A methionine set among the glycines of an N-terminal loop is the most distinctive residue of this site, a long hydrophobic side chain on a stretch with much bare backbone. The target is a DUF2795 domain-containing protein from Actinomycetota, possibly just one domain of it, and the binder is an antibody Fv. All structures and outcomes here come from computation, not experiment.

Target: MDNLGSMGNIQQYLQGINFPAQKEEVASGAEGNGAPQGVVDQIRNAATERFNGPQEVMQAIGGGQ

Starting design: VH: QVQLVQSGAEVKKPGSSVKVSCKASGGIIRNLDISWVRQAPGQGLEWMGWIIPRLEMTNYAQKFQGRVIITADESSNTAYMELNSLKSEDTAVYYCAKLKYADYDDWNNLFLFFDGIWGQGTMVTVSS VL: DIVLTQTPLSLPVSLGDQASISCRSSQSLLHSNGNSYLHWYLQKPGQSPKLLIYKVSNRYSGVPDRFSGSGSGTDFTLKISRVEAEDLGVYFCSQESVDSPATFGAGTKLELK

In silico complex, binder last:
């Protein structure tokens, strides 16, 4: 992971999660896969209660500007 | 408007460490994605790594993996870059710069670029 | 790593001239989503770099329309239609891709002659 925009490796924290999934299923799964607490917290704080796939998770945690 | 102000110039001996600060104003460091780059005299820019504080995530260029530590401190509203085991080739101007999100791809890669908010630079000279 | 080769390295101009700067990458920057993450910066003497163009052709906020970017694949160009004194300095291209660190060209110095 050595490019400027390599947040894509966050996918490793989402392995084993069956989408579509409820927010807490995704948060707990990511936590169990060793995600940083900041990632887990952003998932739990997302407005969406249900994620249809990993890309929706990435949008929810990467959209703060 | 967000501004980034860096610590002053440093002269270091080989084998020592340097910790450069990057203080934010007009914004909260937790909400700022910060990258560190350097520019050796007469050379181009070199990316060192970034931090996304709200995600508690860092990414280091492989060249610097094991020597660089990038952190953010919410209480001082400051990001830091620490470079260890300094060598003469580490002599450079070090910049912190704000990142902006550009795109997502189908494999959840996020592409970032430097938007126009950079610190003023910190000269680090490594000499015997 | 992806190498970005800029030509020329030095570009002497008169004010009002058109200027053209080339950036060639060692491999295609075309991403599967159709974008290329090739950006252009200007660094004026004693200043930090400033973003001019992102993703090949998009002018950053506040950048005059005399700056334009174009290209695809491995060949990219920055053009300045009428050089002004404030445009002098060193221009860098940069790239990011999925499997290479972000890299920068060596720069093109735009200077008066």
């Amino acid at each position: 992971m050595d490019n400027l925009g390599s947040m894509g490796n966050i996918q490793q924290y989402l392995q084993g999660i069956n989408f579509p999934a409820q927010k807490e299923e995704v948060a707990s799964g990511a936590e169990g896969n060793g995600a940083p607490q900041g990632v887990v917290d952003q998932i739990r704080n997302a407005a969406t209660e249900r994620f249809n796939g990993p890309q929706e998770v990435m949008q929810a945690i990467g959209g703060g500007q | 408007q967000v501004q980034l102000v860096q610590s002053g110039a440093e002269v270091k001996k080989p084998g020592s460490s340097v910790k450069v600060s990057c203080k934010a104003s007009g914004g909260i460091i937790r909400n700022l994605d910060i990258s560190w780059v350097r520019q050796a005299p007469g050379q181009g820019l070199e990316w060192m790594g970034w931090i996304i504080p709200r995600l508690e995530m860092t990414n280091y260029a492989q060249k610097f993996q094991g020597r660089v530590i990038i952190t953010a401190d919410e209480s001082s509203n400051t990001a830091y870059m620490e470079l260890n085991s300094l060598k003469s080739e580490d002599t450079a101007v070090y910049y912190c710069a704000k990142l902006k999100y550009a795109d997502y791809d189908d494999w959840n890669n996020l592409f970032l670029f430097f938007d126009g908010i950079w610190g003023q630079g910190t000269m680090v000279t490594v000499s015997s | 790593d992806i190498v970005l080769t800029q030509t020329p390295l030095s570009l002497p101009v008169s004010l009002g001239d058109q200027a053209s700067i080339s950036c060639r990458s060692s491999q295609s920057l075309l991403h599967s989503n159709g974008n290329s993450y090739l950006h252009w910066y200007l660094q004026k003497p004693g200043q930090s770099p400033k973003l001019l163009i992102y993703k090949v052709s998009n002018r950053y906020s506040g950048v005059p329309d005399r700056f334009s970017g174009s290209g695809s694949g491995t060949d990219f160009t920055l053009k300045i239609s009428r050089v002004e004194a404030e445009d002098l300095g060193v221009y860098f291209c940069s790239q990011e891709s999925v499997d290479s660190p972000a890299t920068f060209g060596a720069g093109t110095k735009l200077e008066l002659k």

Numbering is sequential along each chain, and antibody residues are marked VH or VL. Initially, target Leu4 lies against VH Trp47, Trp50, Leu112 and Phe114, while that methionine, Met7, meets VH Trp50 and Leu110. CDR-H2 covers the target helix around Val39, and CDR-H3 reaches the helix bearing Met58. Each trial mutates the baseline, meaning the best design so far.

Trial 1 is VH p.Asn108Thr + p.Leu110Asn, and the predicted consequence is weakened binding. In CDR-H3, the threonine gives up target Met58 and only grazes Gly8 and Gln11. The new asparagine still meets target Met7, but a polar amide is probably a poorer partner for methionine than leucine is. Neither mutation is kept.

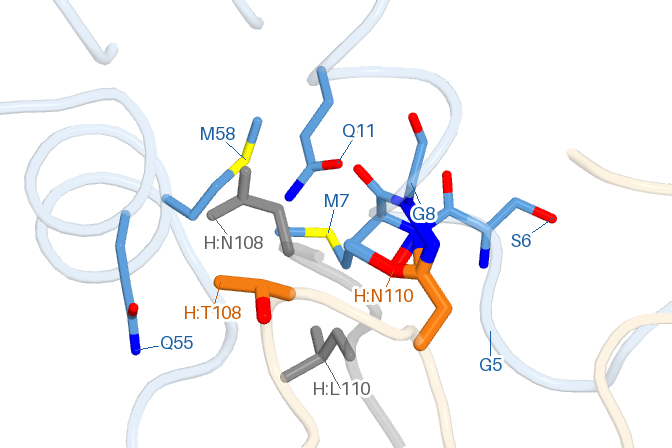
VH p.Asn108Thr + p.Leu110Asn, with old side chains gray, new ones orange, and target residues, including Met7, Gln11 and Met58, blue. In every panel, a dashed line is a polar contact in that particular model; the text follows the consensus of the predictions, so the two can differ.

In trial 2, VH p.Trp50Phe + p.Lys98Glu is likely a major setback. VH Trp50 in CDR-H2 hydrogen-bonds to the backbone of target Leu4, which phenylalanine's ring cannot do, while VH Lys98 only brushes target Gln65. The variant cannot be placed reliably, so blaming that bond is conjecture.

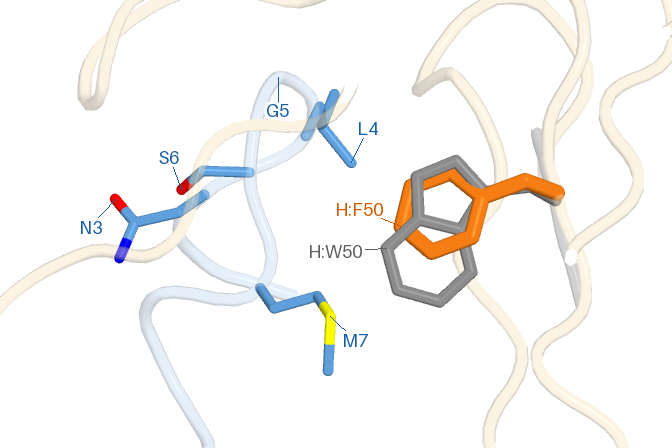
VH p.Trp50Phe beside target Asn3 through Met7.

Trial 3 builds VH p.Arg54Glu + p.Leu110Pro from the same baseline, and it is predicted to be much the weaker binder. Glutamate cannot donate the hydrogen bond that VH Arg54 makes to the backbone of target Ile61, and proline may distort CDR-H3 beside target Met7. No dependable pose emerges to test either idea.

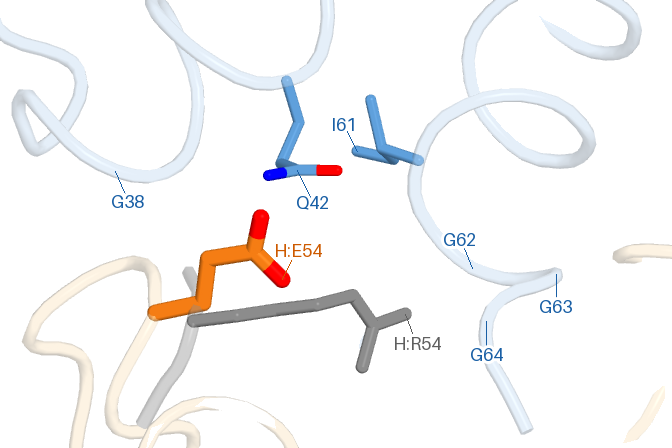
VH p.Arg54Glu, overlaid on the earlier pose, near target Gln42 and Ile61.

One would expect trial 4, VL p.Glu96Lys + p.Pro101Val, to bind more weakly than the baseline. The original CDR-L3 residues rest on target Leu4 and Asp2, respectively. Reversing a charge and removing proline's constraint could unsettle this loop, though the variant's placement is too uncertain to say.

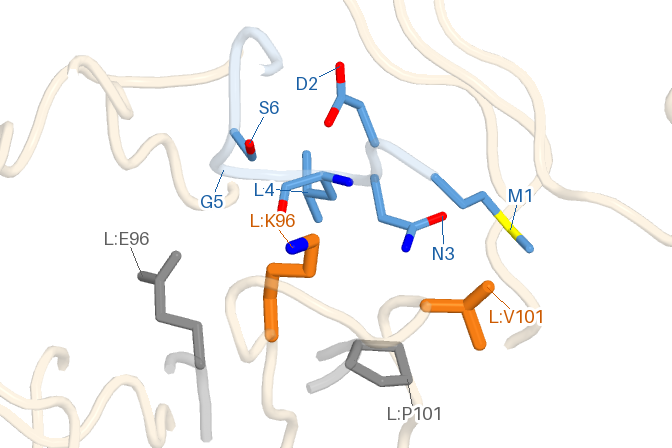
VL p.Glu96Lys + p.Pro101Val beside target Met1 through Ser6.

For trial 5, VH p.Leu55Arg + p.Phe111Tyr, the computed consequence is greatly weakened binding. VH Leu55 sits against target Val39 and Gln42, whereas VH Phe111 hardly reaches target Gly5. A long, charged side chain may fit poorly beside the valine, but there is no trustworthy pose to inspect. The starting design remains the baseline.

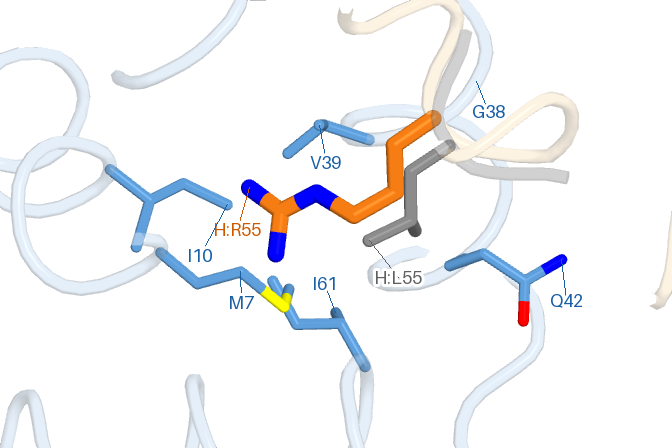
VH p.Leu55Arg, superposed on the earlier pose, near target Val39, Gln42 and Ile61.

In trial 6, VH p.Tyr101Arg + p.Asn109Leu is likely a large improvement. Where the tyrosine lay against target Gly62 and Gln65, arginine hydrogen-bonds to the backbone of Ile61 and Gly62. The end of a helix exposes carbonyls, which plausibly suit its positive guanidinium group. The leucine meets target Asn9, where asparagine only skimmed Gly8. Elsewhere, VL Tyr37 gains target Met7 and VL Val98 pairs with the backbone of target Gly5. The credit cannot be divided, and both mutations enter the baseline.

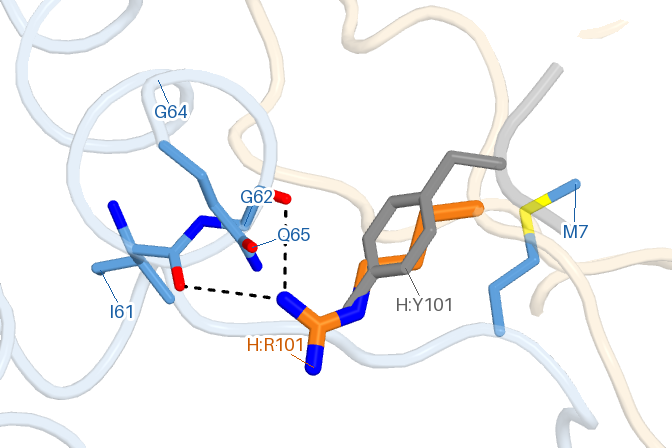
VH p.Tyr101Arg with target Ile61, Gly62 and Gln65.

Trial 7 adds VH p.Met57Val + p.Tyr104Leu + p.Asn108Met + VL p.Pro101Met, and the modelled result is a far weaker binder. VH residue 57 leaves target Ile10 and Val39 for Leu4. The hydrogen bonds from VH Tyr104 to the backbone of target Gly62 and Gly63 disappear, as does the backbone pairing of VH residue 108 with target Ile10. The VL methionine finds no lasting partner. Any of these changes could contribute.

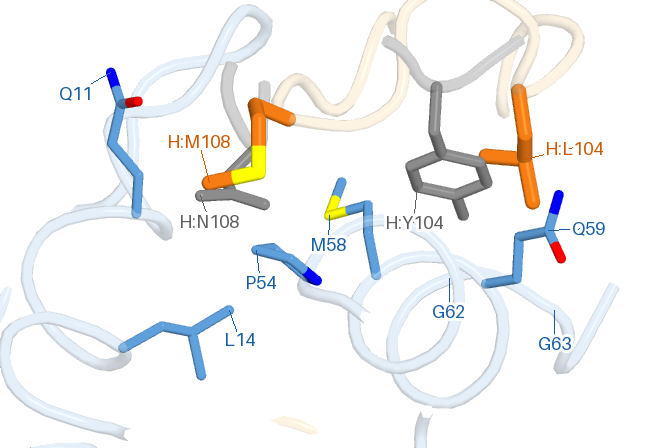
VH p.Tyr104Leu + p.Asn108Met near target Gln11, Gln59 and Gly62.

One would expect trial 8, VH p.Leu55Arg + p.Glu56Gly + p.Arg101Lys + p.Leu109His, to bind far more weakly than the baseline. The replaced residues touch two target helices and Asn9. Lysine keeps the charge at VH position 101 but lacks arginine's spread of hydrogen-bond donors. As before with arginine at VH position 55, no reliable pose is found, leaving the cause open.

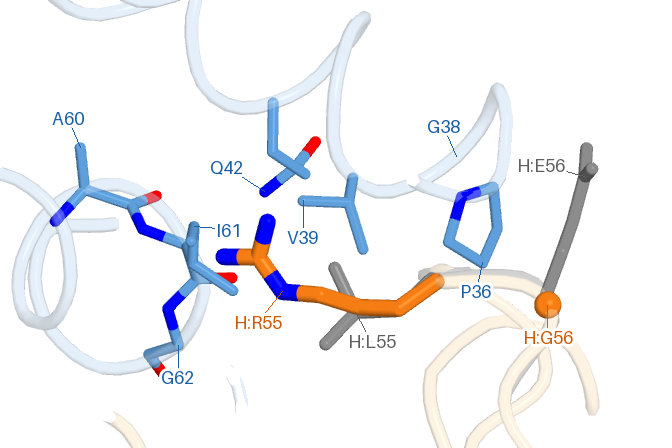
VH p.Leu55Arg + p.Glu56Gly, laid onto the earlier pose, near target Gly38, Val39 and Gln42.

Trial 9 is VH p.Asn59Tyr + p.Asp106Pro + p.Leu109Ile + VL p.Ala102Ser, with weakened binding as the predicted consequence. The proline reaches target Gln55, the isoleucine retains Asn9, and the serine bonds to Ser6. However, VH residue 59 trades its hydrogen bonds to the backbone of target Gly5 and Met7 for contact with Leu4, which may outweigh those gains. The baseline stands.

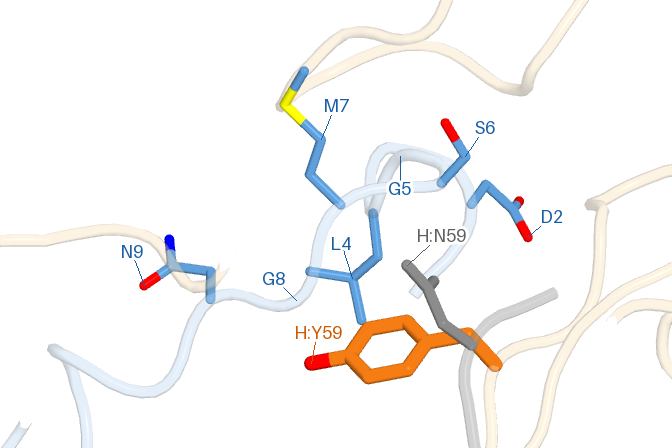
VH p.Asn59Tyr beside target Leu4, Gly5 and Met7.

In trial 10, VH p.Asp106Glu + p.Asn108Tyr is likely an improvement. The tyrosine keeps asparagine's backbone pairing with target Ile10 and its contact with Gln11, and now also lies against Ile10, Leu14, Pro54 and Met58. An aromatic ring can cover this largely hydrophobic patch as a small amide cannot. The glutamate only grazes target Pro54, although its contribution is not tested separately. Both mutations are carried forward.

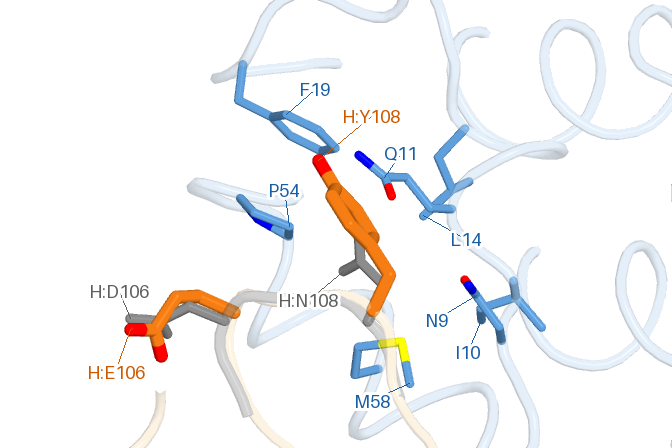
VH p.Asp106Glu + p.Asn108Tyr with target Ile10, Leu14, Pro54 and Met58.

Trial 11 builds VH p.Glu56Gly + p.Arg101Gly + p.Tyr104Asp + VL p.Val98Leu on that baseline, and it is computed to be much the weaker binder. The VH mutations give up packing against target Gln37, Gly38, Met58 and Gly62. The pose shifts, and VH Tyr108 loses much of its patch. The VL leucine gains target Met7 and Asn9, apparently too little to offset the losses on the helices.

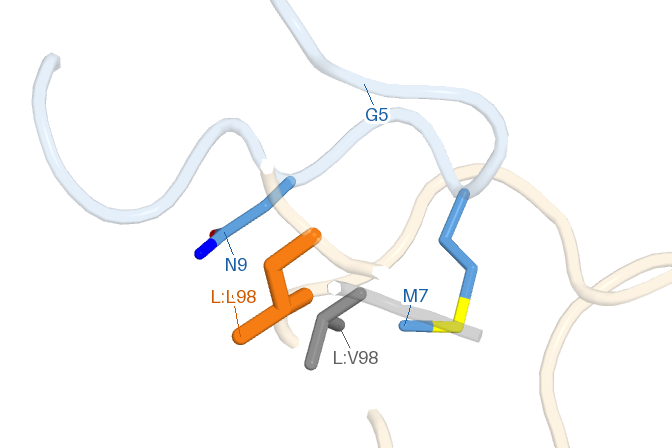
VL p.Val98Leu with target Gly5, Met7 and Asn9.

One would expect trial 12, VH p.Arg101Ser + VL p.Ser100Arg, to bind less tightly than the baseline. The short VH serine loses target Gly62, while the VL arginine merely preserves a backbone bond to target Ser6. VH Glu56 also comes close to target Asp41, so repulsion between like charges may add to the cost.

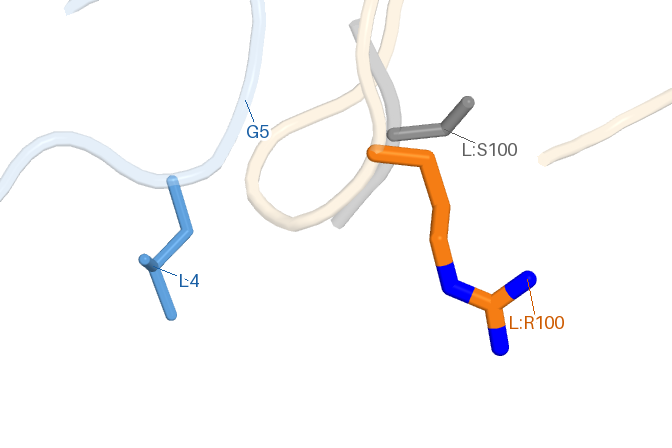
VL p.Ser100Arg near target Leu4 and Gly5.

For trial 13, VH p.Trp50Asn + p.Leu110Asn, the modelled consequence is weakened binding. In the baseline, both residues lie against target Gly8, the tryptophan bonding to the backbone of Ser6 and the leucine pairing with that of Gly8. Afterwards VH Asn50 has no steady partner, VH Asn110 only brushes the glycine, and the pose moves. Bulky side chains probably help seat this loop.

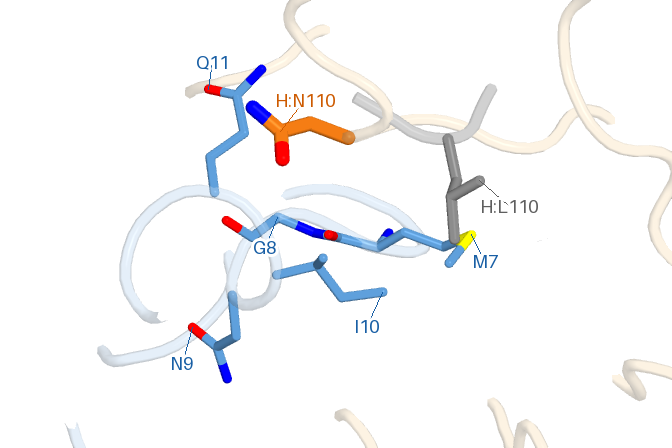
VH p.Leu110Asn near target Met7 through Gln11, with the old binder laid onto the new pose.

In trial 14, VH p.Lys100Asn + p.Leu110Gln is likely a setback. VH residue 100 makes no steady target contact in either form. The glutamine reaches target Gly62 but abandons Gly8 and Met58, and in the shifted pose VH Trp47 and Trp50 exchange target Ser6 for Leu4. This again suggests that VH position 110 prefers a hydrophobic side chain.

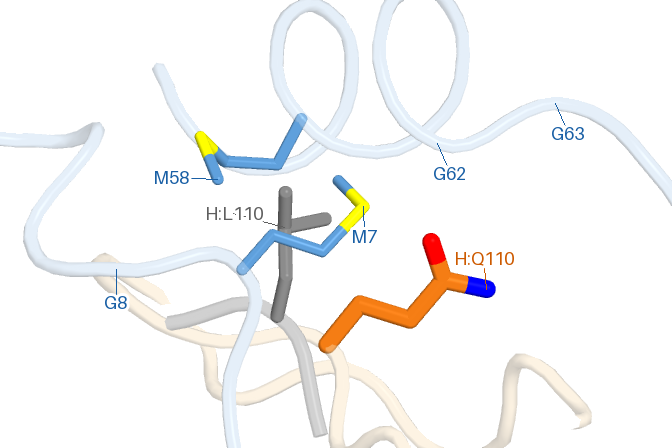
VH p.Leu110Gln with target Gly8, Met58 and Gly62.

Trial 15 builds VH p.Tyr108Asn + p.Leu109Asn from the baseline, still that of trial 10, and predictions make it a far weaker binder. Both positions revert to their starting residues. VH Asn108 retains only target Met58, losing the rest of the patch and the backbone bond to Ile10. VH Asn109 hydrogen-bonds to target Asn9, which seems poor compensation for that much hydrophobic contact.

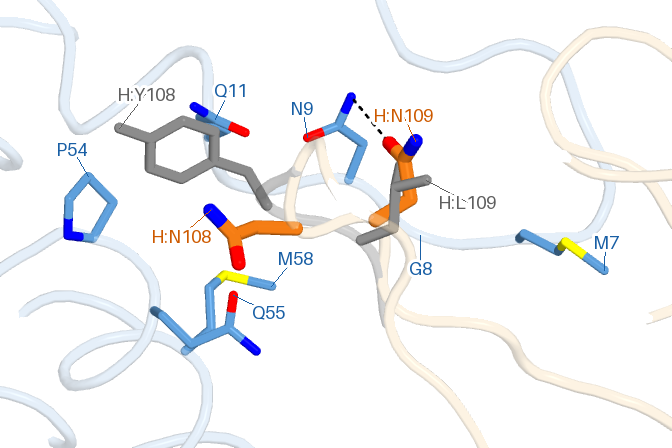
VH p.Tyr108Asn + p.Leu109Asn near target Asn9, Pro54 and Met58.

One would expect trial 16, VH p.Lys100Arg + p.Trp107Tyr + p.Leu110Ile + p.Phe114Lys, to bind more tightly than the baseline. Isoleucine keeps leucine's backbone bond to target Gly8 and its packing against Gly8 and Met58, and adds Gly62. The tyrosine skims target Gln11, while the arginine and lysine have no steady target contact to explain any effect. Elsewhere, VH Glu106, VL Glu96 and VL Ser97 gain contacts with target Gln55, Met7 and Ser6, respectively. Isoleucine's branching may fit better, but no mutation is isolated, and all four are kept.

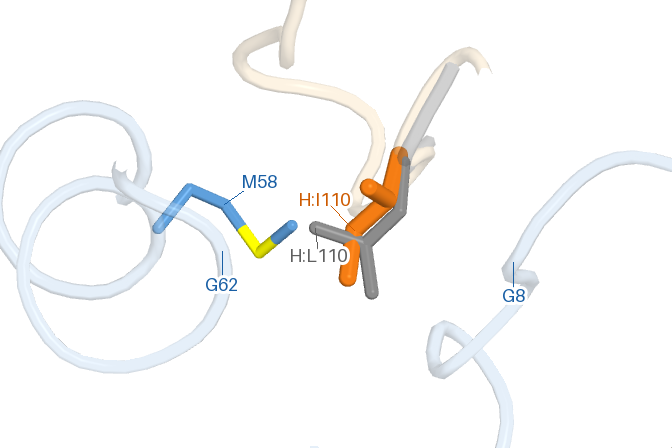
VH p.Leu110Ile with target Gly8, Met58 and Gly62.

The best design combines trials 6, 10 and 16, differs from the start only in CDR-H3, and is predicted to bind far better, with a confidently modelled interface.

Final design: VH: QVQLVQSGAEVKKPGSSVKVSCKASGGIIRNLDISWVRQAPGQGLEWMGWIIPRLEMTNYAQKFQGRVIITADESSNTAYMELNSLKSEDTAVYYCAKLRRADYDEYYLIFLFKDGIWGQGTMVTVSS VL: DIVLTQTPLSLPVSLGDQASISCRSSQSLLHSNGNSYLHWYLQKPGQSPKLLIYKVSNRYSGVPDRFSGSGSGTDFTLKISRVEAEDLGVYFCSQESVDSPATFGAGTKLELK

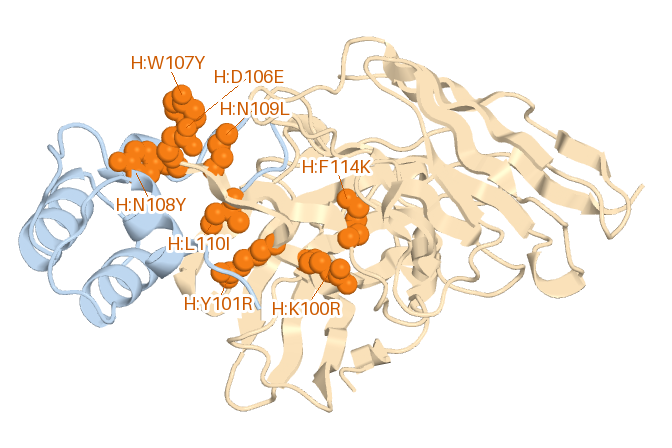
The final complex, with the target pale blue, the binder pale orange, and side chains that differ from the start as orange spheres.

The predictions favor a binder that holds the target's N-terminal loop by its backbone while covering the hydrophobic surface beside it. VH Trp50 and Asn59 supply side-chain hydrogen bonds, CDR-H3 and CDR-L3 add backbone pairing, and VH Phe111 joins VL Tyr37, Glu96 and Val98 around target Met7. In CDR-H3, the preference is for tyrosine at 108 over target Ile10, Leu14, Pro54 and Met58, leucine at 109, and a branched hydrophobic residue at 110. VH Arg101 and Tyr104 suit the helix end around target Gly62, while VH Leu55 and Met57 cover target Val39.

Since every mutation came with others, these preferences are inferences. The predictions disfavor polar amides or proline at VH 110, arginine at VH 55, smaller side chains at VH 50, 101, 104 or 108, and trading hydrogen bonds to the target's backbone for scattered packing.